The target is the flagellar biosynthesis repressor FlbT from Fodinicurvata.

Target sequence: MGLILKLKKGEHLIVNGALIRFETASKIVLKTKSAVMHDRQIMRPEEVTTPGARIYFAIQNAYMAEEGESATYVEQARARIVDFRQASGLSTVHETLDHITGFLENTDYFQALQLTRQLLEFEAALLDMADAGTPTDLDIQDEFQAEESAELEKVQ

Starting minibinder sequence: DMLAEAVRYAEFMNAIGPRSPAELAFLAKFVIRLARRVAKNPEDAREAKRLYRAFKKAKGDRDAQRRYIQQMMEILERSYEEAQQ

Modelled complex:
Amino acid sequence: MGLILKLKKGEHLIVNGALIRFETASKIVLKTKSAVMHDRQIMRPEEVTTPGARIYFAIQNAYMAEEGESATYVEQARARIVDFRQASGLSTVHETLDHITGFLENTDYFQALQLTRQLLEFEAALLDMADAGTPTDLDIQDEFQAEESAELEKVQ
Amino acid sequence: DMLAEAVRYAEFMNAIGPRSPAELAFLAKFVIRLARRVAKNPEDAREAKRLYRAFKKAKGDRDAQRRYIQQMMEILERSYEEAQQ
Repeated sequence: MGLILKLKKGEHLIVNGALIRFETASKIVLKTKSAVMHDRQIMRPEEVTTPGARIYFAIQNAYMAEEGESATYVEQARARIVDFRQASGLSTVHETLDHITGFLENTDYFQALQLTRQLLEFEAALLDMADAGTPTDLDIQDEFQAEESAELEKVQ
Repeated sequence: DMLAEAVRYAEFMNAIGPRSPAELAFLAKFVIRLARRVAKNPEDAREAKRLYRAFKKAKGDRDAQRRYIQQMMEILERSYEEAQQ
């Protein structure tokens, strides 16, 4: 029995570091244990909006890099991890960052990516907490919608 | 606790200097939401909103956008300190 994956035309999959694009909608079975990243787990450059995303993207590049090219991306990821660690006062975040670093030292980029998603979730939680609050925060959401409409008009 | 962490994180993002329009937009959004959440002074909340609108109007002028973010950060930091009293 194996892992069944359904992919749409144009979707990507990373299996054991190999990037695969599906030219036709496909159903596949991975019959042996494999490191798998689905299309929506593959970060695009325009999605790099946060310090955690910088870490994720650097490790993703190391993961997909040809032999001998990963060191530069690992160095970038390490620098971003140090920056992130200094920004957080939470021991659980520090532990997560230390574990990611350990995976990078062992060239286990897949596990490093899996763990880095926890940083992305942490950032999302901070943003959600910033939105949460009094009725004034609800008014902010309405204003953002109005400002988006006004901004589109200015593009005219 | 999480509020303190969020403020520290905003300061971190500002200090390292966002480089892309997407990073600038994220930081500005994060800072304005925090500033309005913690502001006890109605004038600070109103000024933070004015600065955010100015930030959005300055699309394409990164130096102006960074200046507006810095001003919003000052309001956030002052408002957070007041909220701790």

All structures and effects on binding described here were predicted by computation, not measured.

## Candidate 1

The binder changes G17->K + E23->I + R37->F produced a large predicted loss. Originally, E23 formed a salt bridge with target R54, and R37 hydrogen-bonded to the backbone of target M129 and A132. Hydrophobic side chains can do neither, though the variant could not be placed reliably enough to identify a cause.

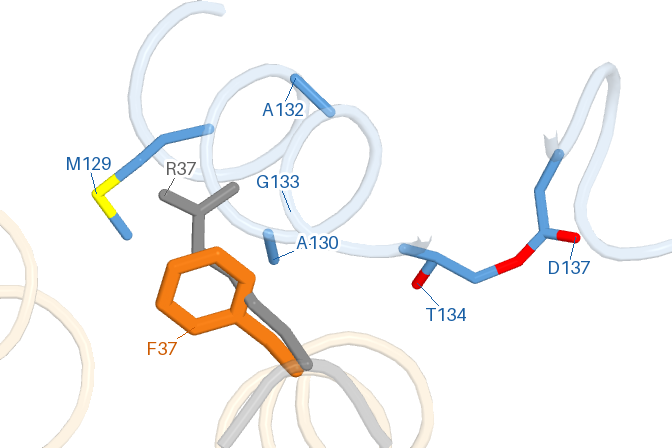
R37->F near target M129, A130 and A132, with the old side chain gray, the new one orange and target residues blue. Here and below, any dashes link polar atoms that lie close in one sampled model; the text goes by what most predictions agree on, which may be fewer bonds.

## Candidate 2

M13->R, in helix 1, far outperformed the starting design in silico and became the incumbent. Methionine had contacted only target P51. In a shifted pose, arginine also reached T50 and hydrogen-bonded to the T49 backbone. Broader coverage of this target segment probably helped.

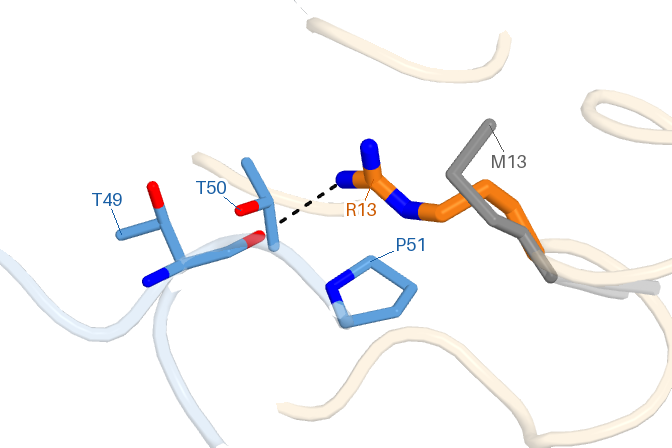
M13->R beside target T49, T50 and P51.

## Candidate 3

Y9->R + R37->E + K49->R ranked far lower than the incumbent. Binder Y9 had lain against target P51, F84 and L126 while hydrogen-bonding to E123. Losing that ring may have been costly, as may putting an acid at position 37, where arginine had donated backbone hydrogen bonds. The modelled complex was too uncertain to tell.

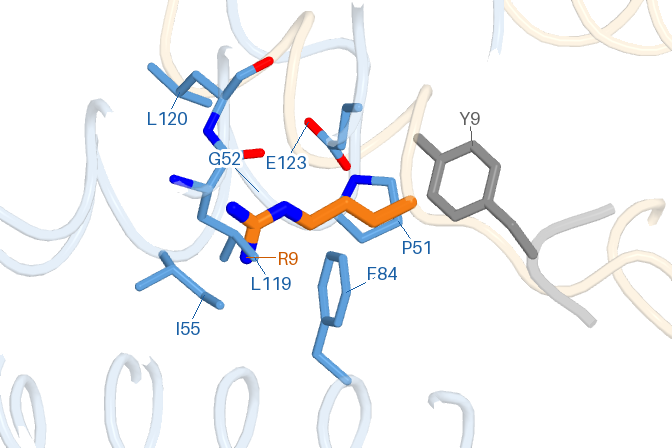
Y9->R laid onto the earlier design's pose, near target P51, F84 and E123.

## Candidate 4

A22->G was predicted to be tolerated, with no clear gain, and was not kept. Neither residue at this helix 2 position touched the target consistently.

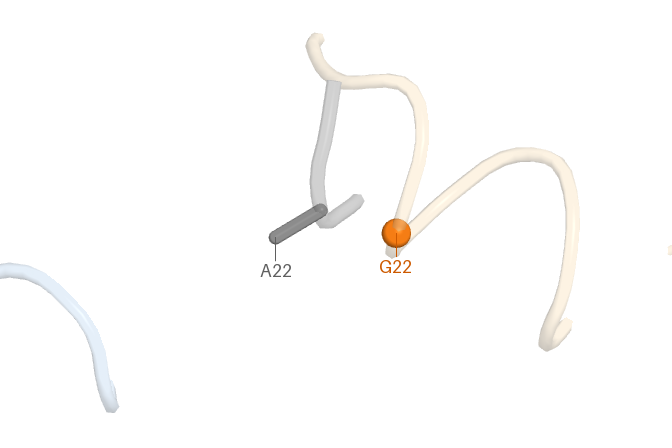
A22->G, with no target residue close enough to draw.

## Candidate 5

F12->W was predicted to be severely damaging. The helix 1 phenylalanine had nestled among target P51, D83, F84 and A87. The larger indole may not have fitted in this setting, but no dependable binding geometry emerged to show why.

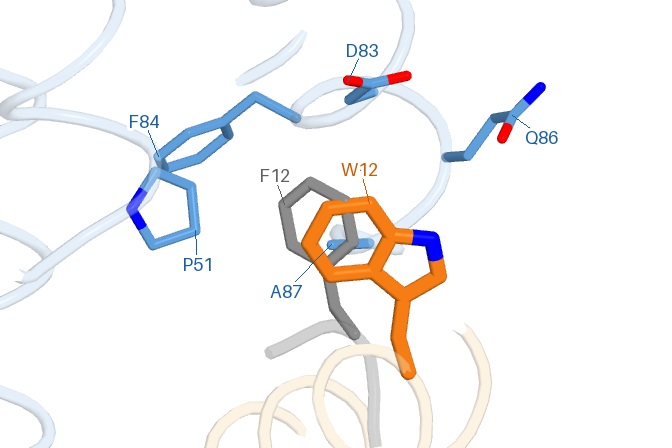
F12->W near target P51, D83, F84 and A87.

## Candidate 6

K29->L ranked about level with the incumbent, which stayed. The helix 2 lysine had rested against target F144, whereas leucine found no lasting partner, suggesting that this contact contributed little.

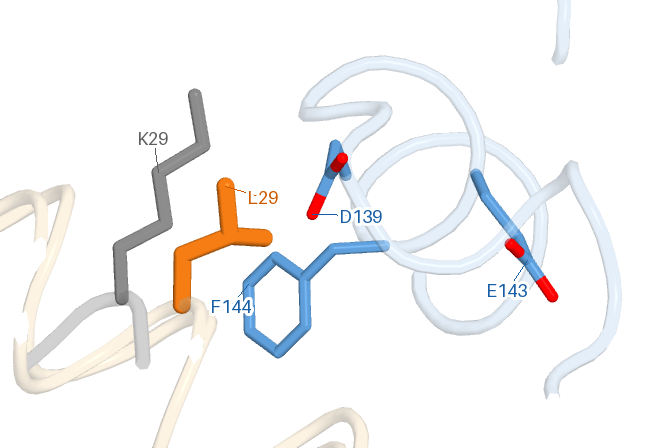
K29->L near target D139, E143 and F144.

## Candidate 7

F12->W + R13->F + R19->E gave a predicted gain and became the incumbent. The pose shifted, and W12 kept phenylalanine's partners while adding target Q86 and a hydrogen bond to the D83 backbone. F13 gave up arginine's hydrogen bond but still covered target T50 and P51.

In the binder's loop, R19 had sat near the like-charged target R54, whereas E19 formed salt bridges with both R54 and R80. Turning repulsion into attraction is a plausible benefit, although no change was isolated here. Since tryptophan alone had ranked far lower, its effect evidently depended on the accompanying changes.

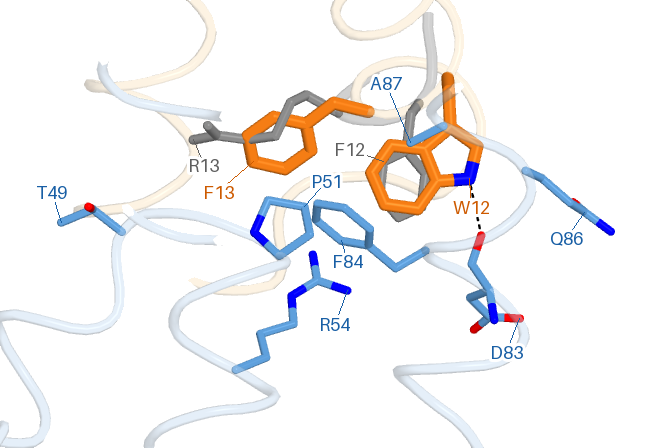
F12->W + R13->F near target T49, P51, D83 and F84.

## Candidate 8

E5->G + R36->P + Y52->Q underperformed heavily in silico. Binder E5 had hydrogen-bonded to target S88 and touched L90, while glycine merely grazed L126. As the pose moved, binder R8 lost its hold on target Q86, A87 and S88. P36 and Q52 gave up their predecessors' contacts with target I140, F144 and E147, and proline may also have strained helix 2.

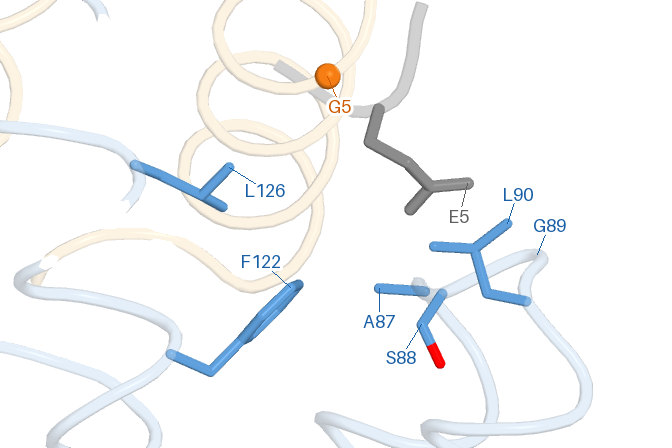
E5->G near target S88, G89, L90 and L126.

## Candidate 9

E5->A + F26->S + K49->T ranked lower. Alanine could not replace the hydrogen bond to target S88, and binder R8 again lost its contacts. S26 hydrogen-bonded to the target T49 backbone but no longer reached T50 and L127 as the ring had. Binder T49 lacked lysine's salt bridge to target D139. Any of these could have contributed.

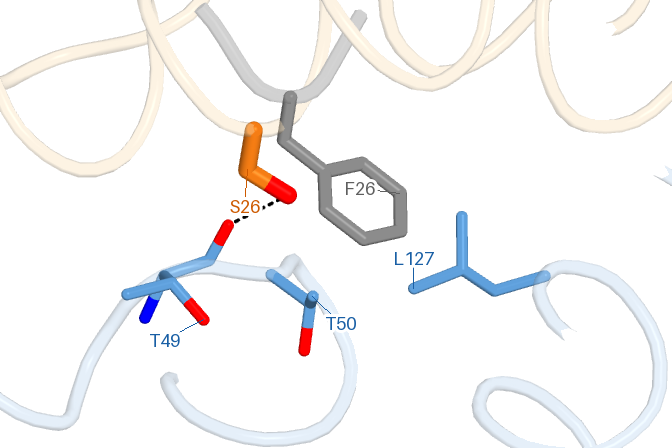
F26->S near target T49, T50 and L127.

## Candidate 10

A6->G + F30->L + I32->V was predicted to be advantageous and was carried forward. All three side chains shrank. G6 only brushed target L126, which alanine had packed against. L30 kept target L127 but released L126 and A130, and V32 no longer reached F144.

Meanwhile, binder E5, A22 and F26 gained packing with target S88, T49 and E123, respectively. Less bulk may have let the helices settle better, but the credit belongs to the set.

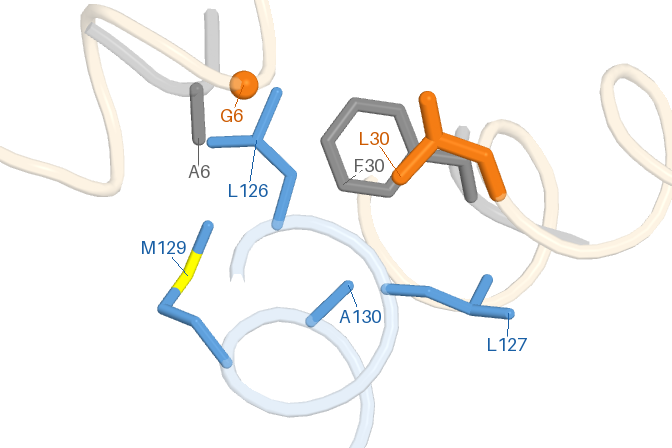
F30->L + A6->G near target L126, L127, M129 and A130.

## Candidate 11

A large predicted loss followed R8->S + E19->D + E23->N. Serine hydrogen-bonded to the target A87 backbone, replacing arginine's broader contact with Q86, A87 and S88. The shorter D19 still paired with target R54 but not R80. Neutral N23 traded its R54 salt bridge for hydrogen bonds to the target V48 and T49 backbone. Reach and charge may both have mattered.

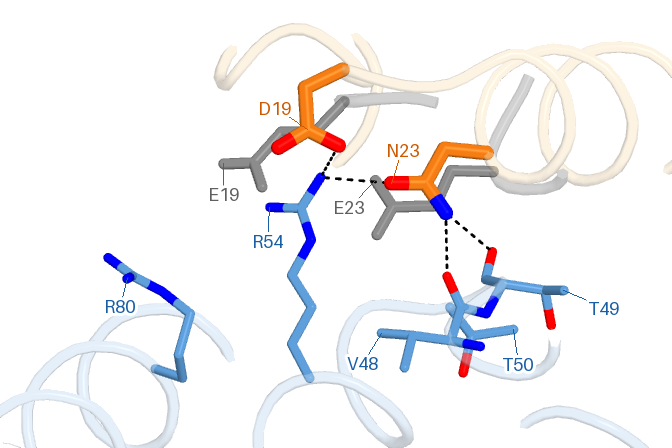
E23->N + E19->D near target V48, T49, R54 and R80.

## Candidate 12

E5->R + P18->Y + A22->L ranked far below the incumbent. R5 lay against target F122, abandoning glutamate's hydrogen bonds to S88 and G89, and binder R8 disengaged too. Y18, like proline, scarcely met target R54, while L22 added contact with E46. Disruption around target S88 was the likeliest cause.

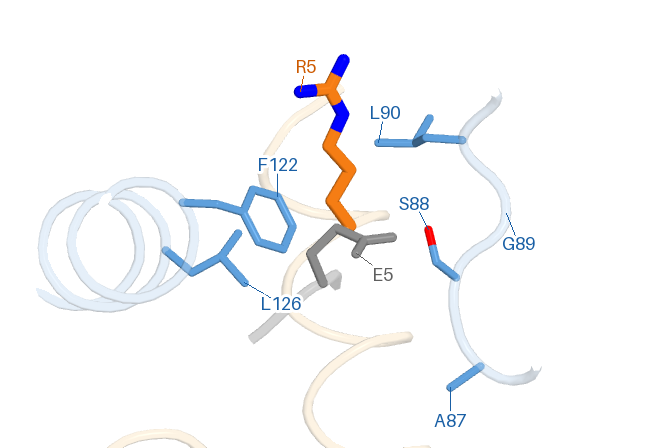
E5->R near target S88, G89, L90 and F122.

## Candidate 13

W12->Y made no clear difference in silico, so tryptophan stayed. Tyrosine touched the same target residues without the hydrogen bond to D83, and binder E19 lost its salt bridge to target R80. Neither interaction therefore appeared essential.

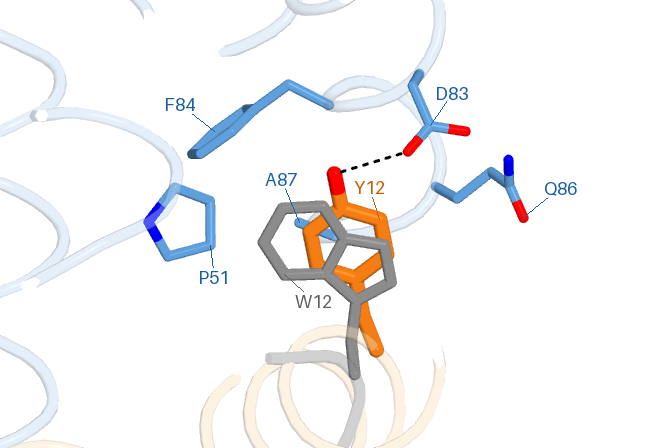
W12->Y among target P51, D83, F84, Q86 and A87.

## Candidate 14

E5->K + Y9->R + A45->H was predicted to be strongly damaging. K5 left the target S88 loop for F122, and binder R8 lost its contacts once more. R9 retained target F84 and L126 and replaced tyrosine's hydrogen bond to E123 with a salt bridge, which did not rescue the combination. Binder position 45 made no persistent contact before or after.

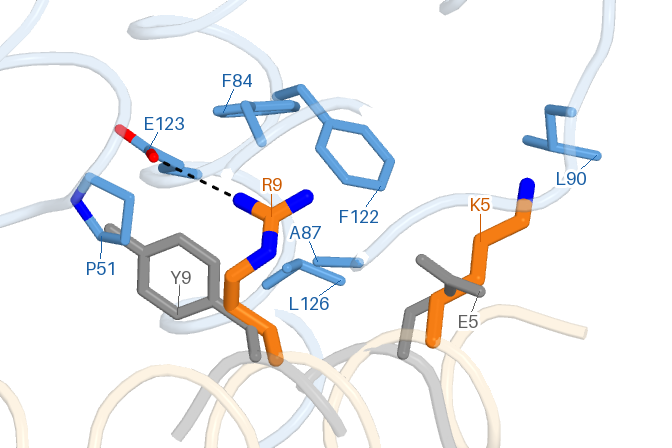
Y9->R + E5->K near target F84, F122, E123 and L126.

## Candidate 15

R46->L was neutral in silico and was not adopted. Neither side chain at this helix 3 position engaged the target steadily.

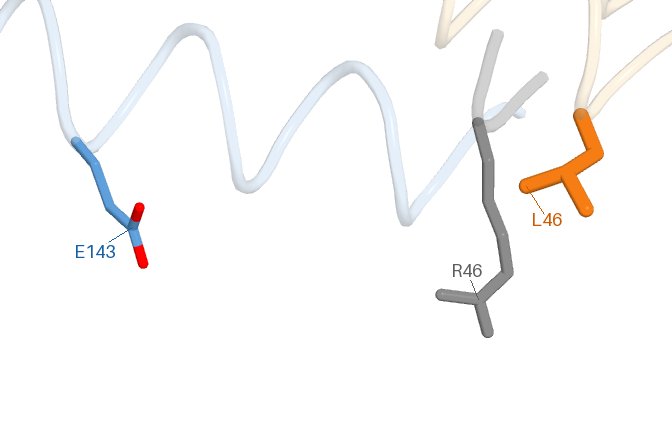
R46->L near target E143.

## What the predictions favor

Candidate 10 was the best overall, ranking far above the start with a confidently predicted interface. Its net changes were A6->G + F12->W + M13->F + R19->E + F30->L + I32->V.

Final sequence: DMLAEGVRYAEWFNAIGPESPAELAFLAKLVVRLARRVAKNPEDAREAKRLYRAFKKAKGDRDAQRRYIQQMMEILERSYEEAQQ

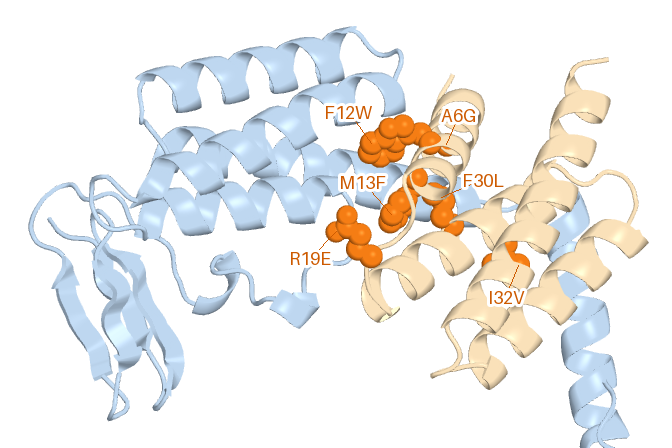
The final complex, with the target pale blue, the binder pale orange and side chains that differ from the start as orange spheres.

On helix 1, the predictions favor E5 and R8 against the target's Q86 to L90 stretch, and aromatic rings at 9 and 12 against target F84. Position 12 accepted tryptophan or tyrosine in the final setting, and position 13 suited a large side chain covering target T50 and P51.

Further along the binder, they favor glutamates at 19 and 23 facing target R54, F26 against L127, and arginine at 37 donating to the M129 backbone. Smaller residues at 6, 30 and 32 helped as a group.

The changes to avoid are replacing E5, putting arginine at 9, removing the charge at 23, replacing R37, and introducing W12 without its accompanying changes. Only the last was tested alone, so the other warnings remain inferences from combinations.